User: How does a helical minibinder grip a site where exposed hydrophobic side chains sit among acidic and polar loops? The target is a cupin type-2 domain-containing protein.

Target sequence: MSGCPTPTPKIISKRPSASWTRWSAAFSHQESEFFMPEIKVVHPDGLEVEIQSGAMTRLAGVSEKLTGSTGIHLAVATIPPHCASSAHYHVNCESAIYVVKGHGRFVIGDNLETELAIGPGDFIYVPAEAVHQPINDGAEDMEIIVARNTPVEIVVEVEPSKA

Starting binder, 87 residues: MSEKEKKREEIKEEFKEIMEDIIENADDKRLKAAAAAILEDFLQTDDPKYIAQLIEAAVIVMGRRPKKYLEIYLKLKDLLLQMRRLQ

The predicted pose of the binder on its target:
Amino acid sequence: MSGCPTPTPKIISKRPSASWTRWSAAFSHQESEFFMPEIKVVHPDGLEVEIQSGAMTRLAGVSEKLTGSTGIHLAVATIPPHCASSAHYHVNCESAIYVVKGHGRFVIGDNLETELAIGPGDFIYVPAEAVHQPINDGAEDMEIIVARNTPVEIVVEVEPSKA
Amino acid sequence: MSEKEKKREEIKEEFKEIMEDIIENADDKRLKAAAAAILEDFLQTDDPKYIAQLIEAAVIVMGRRPKKYLEIYLKLKDLLLQMRRLQ
């Protein structure tokens, strides 16, 4: 038996009458320059090609350019078999990553000294300024979904240390 | 040049000077590298919206830094506010 009460619906005002809308529209030039954000579906053939990171290609589906987003960005990244993205860190954002397919590693640490195994279904959190390098160890493409909390990506690439 | 454009150029010059000061004088190598990355993009754009986004990136970077950088953080926040008002 459910113990949860049914929540009261929030009452949302209906659009004003036609006379109110007409009066408001006649009054402000700022309204004519300001577009209401709308829900958008971006299909695979409309994705935004982004700059590669090493061998990793990226196709954005939610971006400032495509969808007008101001606080989030979402892309599909692909790493070919036995390839890697560049080692880098993000200056100004956090990332959330989901592994759709493929097996490999996230190499992390200021000197790329730690390896974390990754595979399908894994979630990865990358804080700002954390050095990381995704690596595909498998024989098939690695596909990951990458979200970040900014429309602007600023990266610093890190050269690996050699012994 | 309009008053808006003159003010925008003043903000850009002050931002550039701040970023250059960080690159030269900060004792945190990660901070120096972040400032250099932001400045590189800044020098390659005339887009006022992107410039505001780069100033915002610098504010975010400085917000994670110790108290000795508080004055720079506050200056950058003020520049961001001024730049947004001109957009």

Advisor: It has to cover greasy surface while giving nearby polar groups partners to replace water. All structures and binding outcomes here come from prediction, not measurement.

The target presents Y89 and V156 on strands, with V91, V152, I154, N92 and the acidic E64, D110 and E129 in loops. The binder faces them with helices 2 and 3. Each round starts from the best design so far, and changes are kept only if they improve on it.

User: Is the A33→E variant a stronger or weaker binder than the starting design?

Advisor: Stronger, by prediction. On helix 2, A33 rests against the target's V156, whereas glutamate reaches Y89 and hydrogen-bonds to it. A tyrosine hydroxyl is a good donor for a carboxylate, which may explain the gain. The binder also shifts, bringing its I38 against the target's V91. E33 is carried forward.

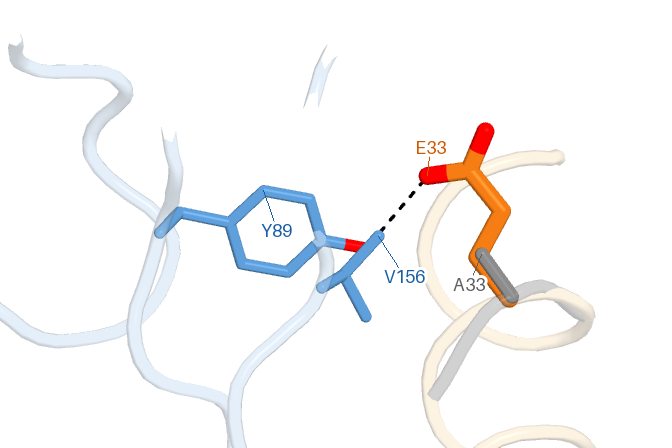
A33→E beside target Y89 and V156, with the old side chain gray, the new one orange and target residues blue. Each close-up shows one of several predicted models, with close polar atoms joined by dashes; the text counts only contacts that most of the models share.

User: What is the expected affinity change for R30→L/Q53→R?

Advisor: A large decrease, with no reliable bound arrangement predicted. R30, on helix 2, lies against the target's Y89 and E129 and forms a salt bridge with D110, which leucine cannot do. Q53, on helix 3, hydrogen-bonds to the target's E64 and touches V152. Arginine could in principle pair with E64, but this round cannot separate the two changes.

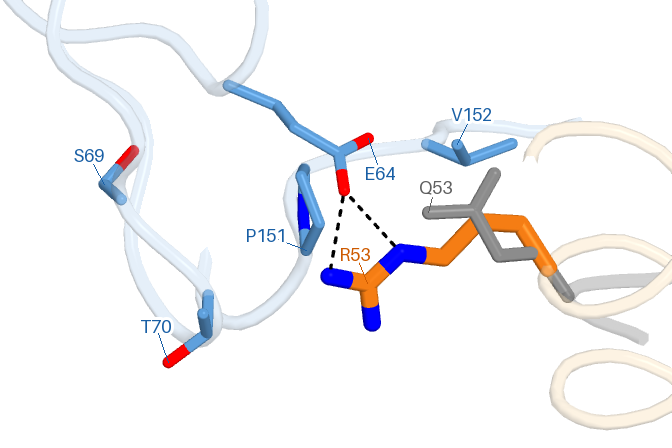
Q53→R with target E64, P151 and V152.

User: Does Y50→D strengthen binding to the target?

Advisor: No, predicted binding gets weaker. The Y50 ring on helix 3 covers the target's V152. Aspartate keeps no lasting contact, and the binder shifts. A short, charged side chain is probably a poor cover for this hydrophobic spot.

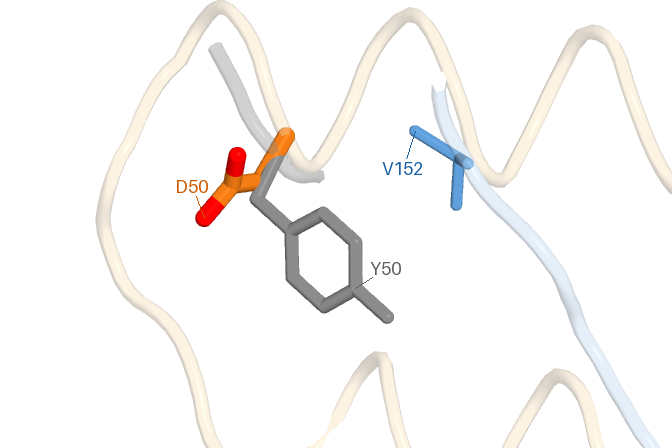
Y50→D with target V152.

User: Is R30→V/A57→H likely to make the binder stickier?

Advisor: No, likely far less sticky, and the model cannot place it with confidence. Valine gives up the charge that pairs with the target's D110. On helix 3, A57 sits against the target's N92, where a histidine ring may not fit. Either change could be responsible.

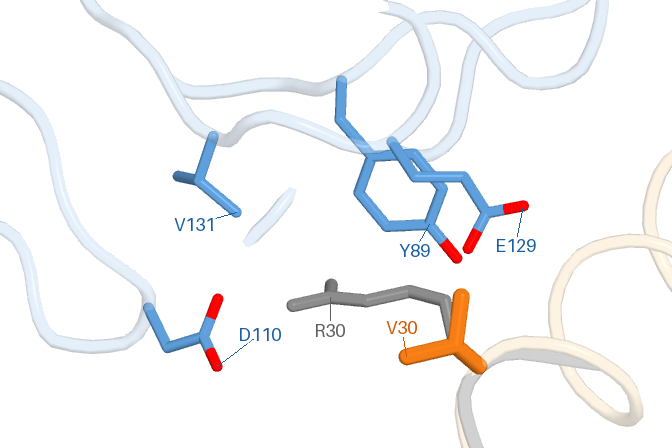
R30→V, overlaid on the earlier pose, with target Y89, D110 and E129.

User: With Q87→L, is binding tightened or loosened?

Advisor: Seemingly neither, in the prediction. Position 87 is the binder's last residue, and neither side chain makes steady contact with the target, so the added hydrophobicity has nothing to work on. Q87 stays.

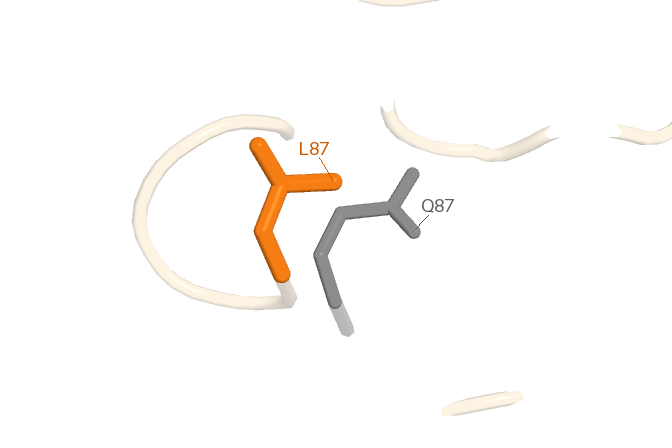
Q87→L, with no target residue near enough to draw.

User: Does A34→M/K49→R/Q53→Y strengthen or weaken the complex?

Advisor: It is predicted to weaken it greatly, leaving no dependable pose. A34, on helix 2, touches the target's V91. On helix 3, K49 forms a salt bridge with the target's E64, and Q53 hydrogen-bonds to the same acid. All three side chains grow, two around one partner, but the lost contacts do not identify a culprit.

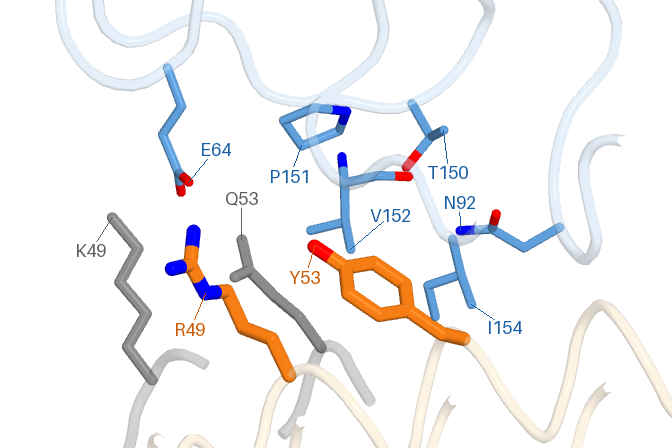
Q53→Y and K49→R, overlaid on the earlier pose, with target E64, P151 and V152.

User: Is E33→Q/A34→L/Q53→E a stronger or weaker binder than the best design so far?

Advisor: Far weaker, the model suggests, and its placement becomes uncertain. Glutamate at 53 would face the target's E64, replacing a hydrogen bond with likely repulsion. The binder also loses the charge on its partner for Y89 and puts a branched side chain by V91, so repulsion is only one candidate.

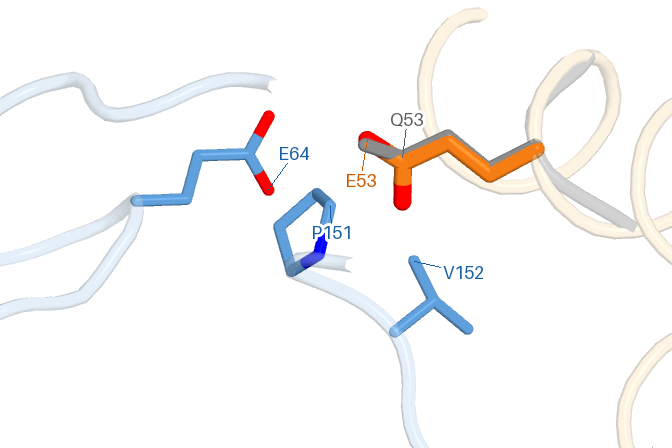
Q53→E, overlaid on the earlier pose, with target E64, P151 and V152.

User: What is the expected affinity change for I38→L/A57→H/V61→I?

Advisor: A steep decrease, without a credible docked structure. The binder's I38 touches the target's V91 and I154, and its V61 also meets V91. Both replacements stay hydrophobic but alter the shape. Histidine at 57 appears in a second heavy loss, hinting at crowding near the target's N92, though it is not tested alone.

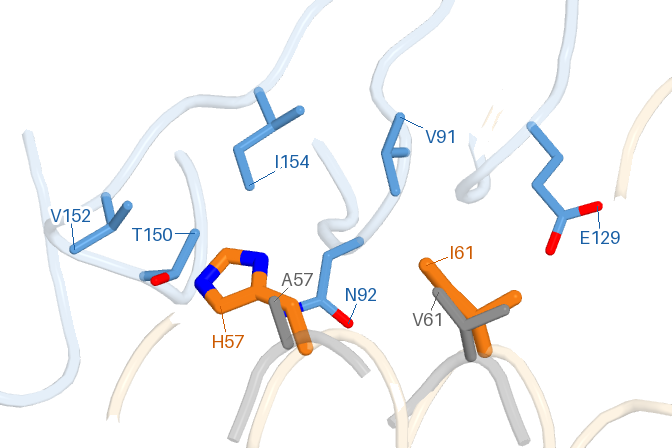
A57→H and V61→I with target V91, N92 and I154.

User: Does L54→I strengthen binding?

Advisor: No, computed binding stays about the same. L54, on helix 3, touches the target's I154. Isoleucine loses that contact, and as the binder shifts, its I38 leaves I154 too. The contacts do not explain why this costs so little. L54 stays.

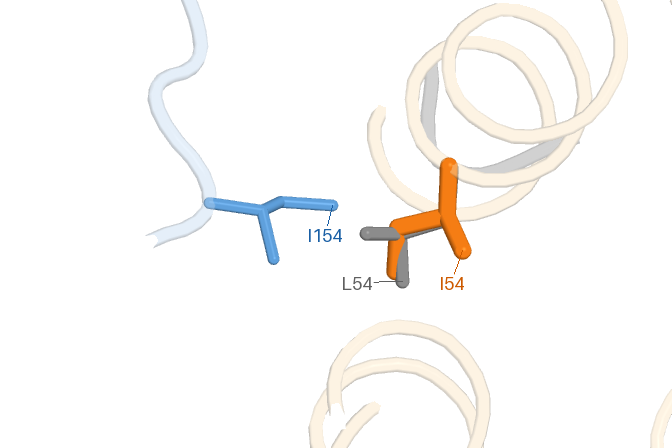
L54→I with target I154.

User: Is E33→Q/I60→P likely to make the binder stickier?

Advisor: No, likely less sticky. Glutamine still hydrogen-bonds to the target's Y89, and proline, like isoleucine, touches N92, so the contacts alone give no reason. A neutral amide may bond less strongly than a carboxylate, and proline, lacking a backbone NH, may distort helix 3.

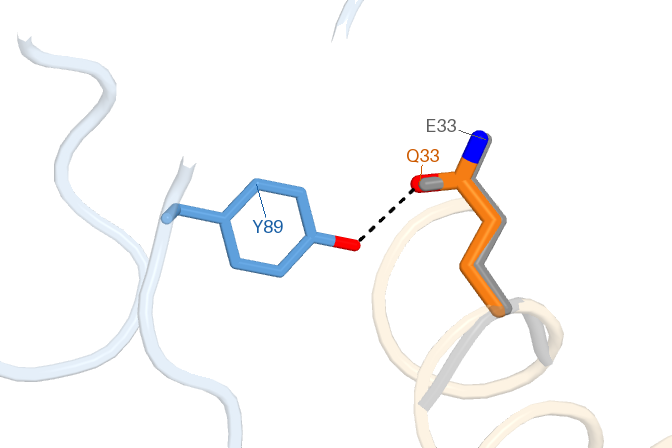
E33→Q beside target Y89, with the old binder overlaid on the new pose.

User: With A37→Q/A57→Q, is binding tightened or loosened?

Advisor: Greatly loosened, by the look of the prediction, which finds no convincing fit. A37, on helix 2, only grazes the target's V91 and the stretch from I154 to V156, while A57 sits against N92. Another larger residue at 57 fits the idea of limited room there, although Q37 could contribute.

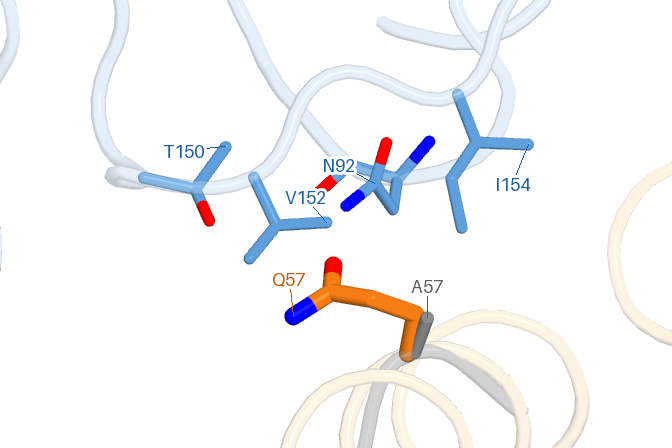
A57→Q, overlaid on the earlier pose, with target N92, T150, V152 and I154.

User: Does K7→Q/A34→M strengthen or weaken the complex?

Advisor: It strengthens the modelled complex, and both changes are kept. Position 7, on helix 1, has no steady target contact either way. Where A34 touches only V91, methionine spreads across the target's Y89, V91 and E129. The binder shifts, its R64 settling against E129 and its I38 leaving I154.

Flexible methionine filling spare space is the likelier cause, though it is not isolated. Its earlier showing alongside K49→R/Q53→Y evidently says little about methionine itself.

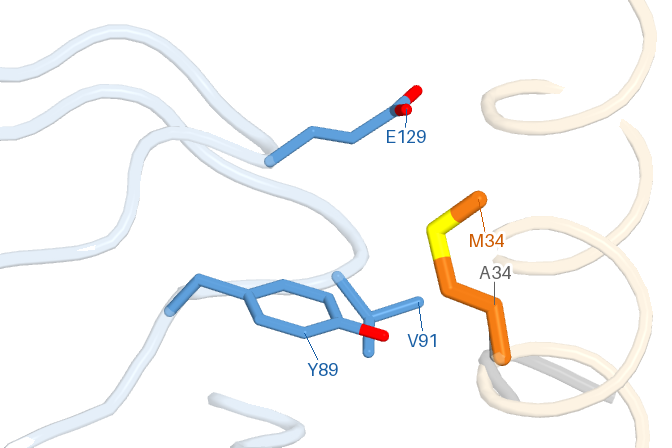
A34→M with target Y89, V91 and E129.

User: Is Q53→Y/A57→G/R65→Y a stronger or weaker binder than the best design so far?

Advisor: Weaker, as predicted. Y53 keeps the hydrogen bond to the target's E64 and lies against E64, P151 and V152. But G57 only brushes N92 and I154, and Y65, in the loop after helix 3, loses arginine's salt bridge to E129. Elsewhere, the binder's R30 gains a salt bridge to E129, and I38 trades V91 for I154. The lost R65 pairing and glycine's poor helix propensity may outweigh the ring's broader contact.

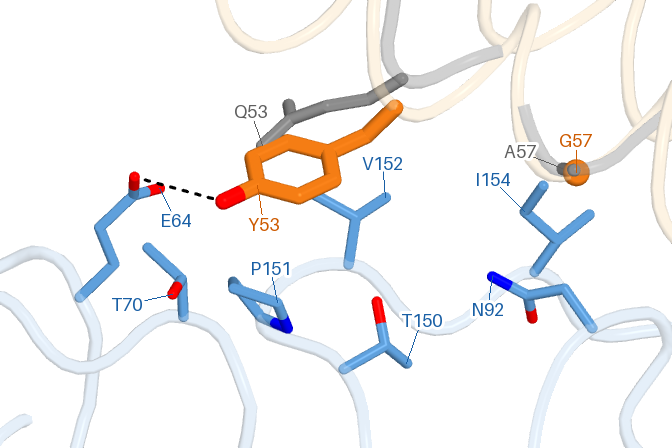
Q53→Y and A57→G with target E64, N92, P151 and V152.

User: What is the expected affinity change for R30→I?

Advisor: A large decrease, and no trustworthy pose remains. Here the change is isolated. R30 lies along the target's Y89, forms a salt bridge with D110 and hydrogen-bonds to the E129 backbone. Isoleucine offers hydrophobic surface but no charge or hydrogen-bond donor, so arginine's reach and polar tip appear to anchor the binder.

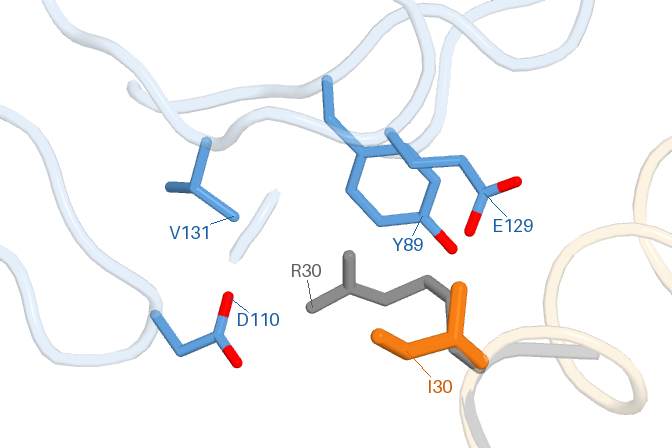
R30→I, overlaid on the earlier pose, with target Y89, D110 and E129.

User: Does E33→N/R65→M strengthen binding?

Advisor: No, predicted binding gets much weaker, with the binder's position unresolved. Asparagine is shorter than glutamate and may not reach the target's Y89, while methionine cannot form a salt bridge with E129. Two polar links are at stake, and their shares are unknown.

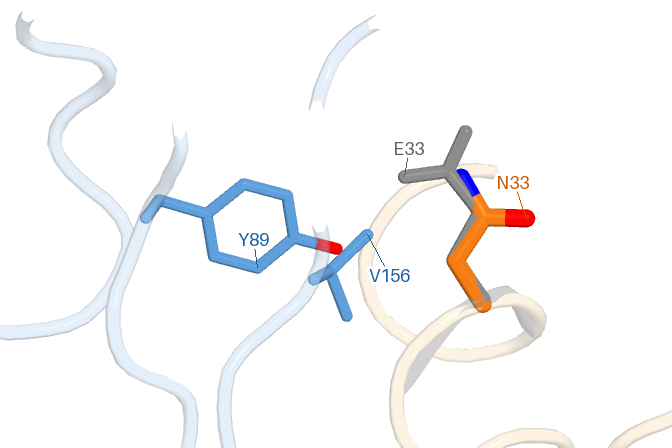
E33→N, overlaid on the earlier pose, with target Y89 and V156.

User: Is R30→E/E33→L likely to make the binder stickier?

Advisor: No, likely much less sticky, and the model settles on no clear arrangement. Glutamate at 30 would put a negative charge by the target's acidic D110 and E129, and leucine cannot hydrogen-bond to Y89. Losing R30 may be enough, given the isoleucine result.

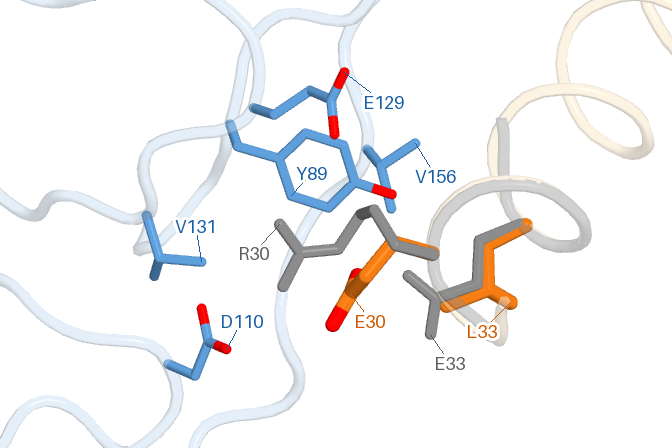
R30→E and E33→L, overlaid on the earlier pose, with target Y89, D110, E129 and V156.

User: With R30→V/Q53→L, is binding tightened or loosened?

Advisor: Sharply loosened, going by the model, again without a well-defined complex. Both replacements are nonpolar, removing the side chains that bond to the target's D110 and E64. Covering those carboxylates without a partner is probably costly, though the loss of R30 masks leucine's own effect.

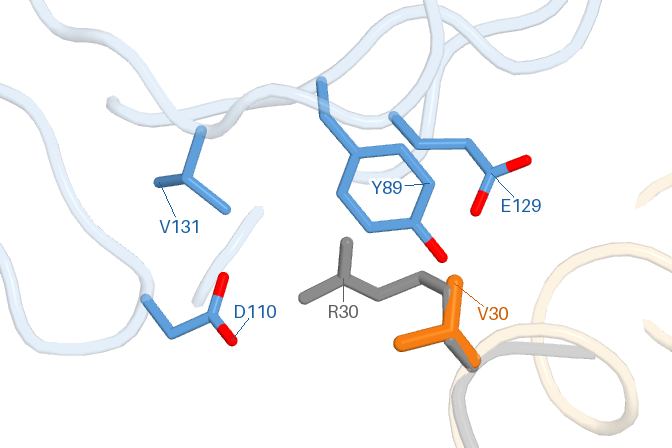
R30→V, overlaid on the earlier pose, with target Y89, D110 and E129.

User: Does A37→K/Q53→Y/I60→K strengthen or weaken the complex?

Advisor: It is predicted to strengthen it, and all three changes are kept. K37 rests on the target's I154 and V156, which alanine only skims, presumably using its long hydrocarbon stem. Y53 preserves the hydrogen bond to E64 while its ring meets E64, P151 and V152. K60 retains isoleucine's contact with N92 and adds a hydrogen bond to that residue's backbone.

No single change can take the credit. Y53 makes the same contacts in the weaker variant with G57 and Y65, suggesting that those companions are the problem there.

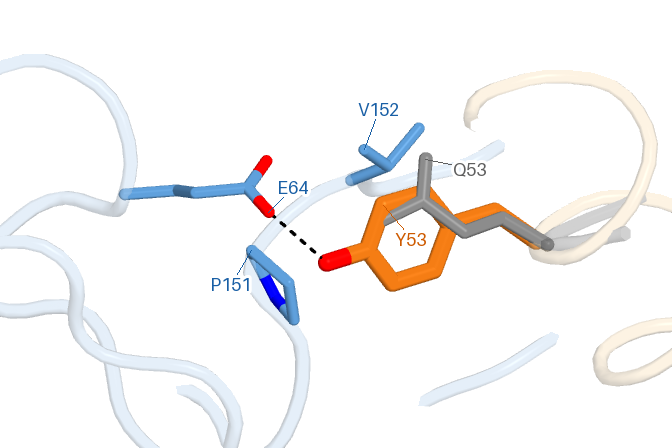
Q53→Y with target E64, P151 and V152.

User: Which design is best overall?

Advisor: The one carrying K7→Q/A33→E/A34→M/A37→K/Q53→Y/I60→K. It is predicted to bind far better than the start, with a confidently modelled interface.

Its sequence: MSEKEKQREEIKEEFKEIMEDIIENADDKRLKEMAAKILEDFLQTDDPKYIAYLIEAAVKVMGRRPKKYLEIYLKLKDLLLQMRRLQ

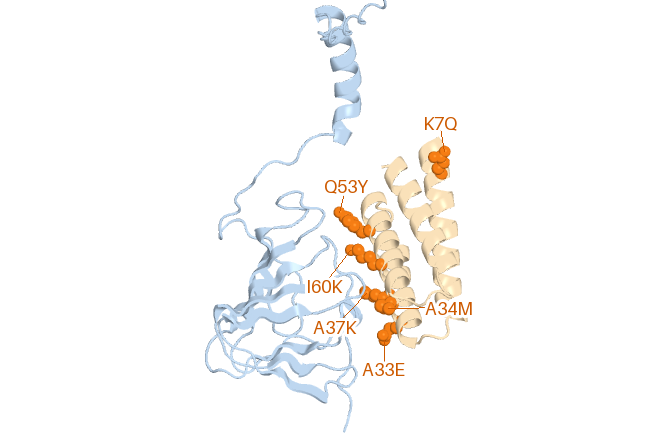
The whole final complex, with the target pale blue, the binder pale orange and side chains that differ from the start as orange spheres.

User: What does this target want from a binder?

Advisor: The predictions favor positive charges facing its acids. Binder R30, paired with D110, has the clearest support, since every variant lacking it fares far worse. R64 and R65 pair with the target's E129, and K49 with E64.

They also favor side chains long enough to combine surface contact with hydrogen bonding: binder E33 at Y89, Y53 at E64 and K60 at N92. The target's hydrophobic surface is covered by binder M34 and I38 at V91, Y50 and Y53 at V152, L54 at I154, and the K37 stem across I154 and V156. Of the gains, only E33 is tested alone.

The predictions argue against replacing R30 or putting aspartate at 50. More tentatively, because these changes come in combinations, they argue for keeping alanine at 57 and avoiding an acid at 53, proline within helix 3, and the loss of charge at 33 or 65.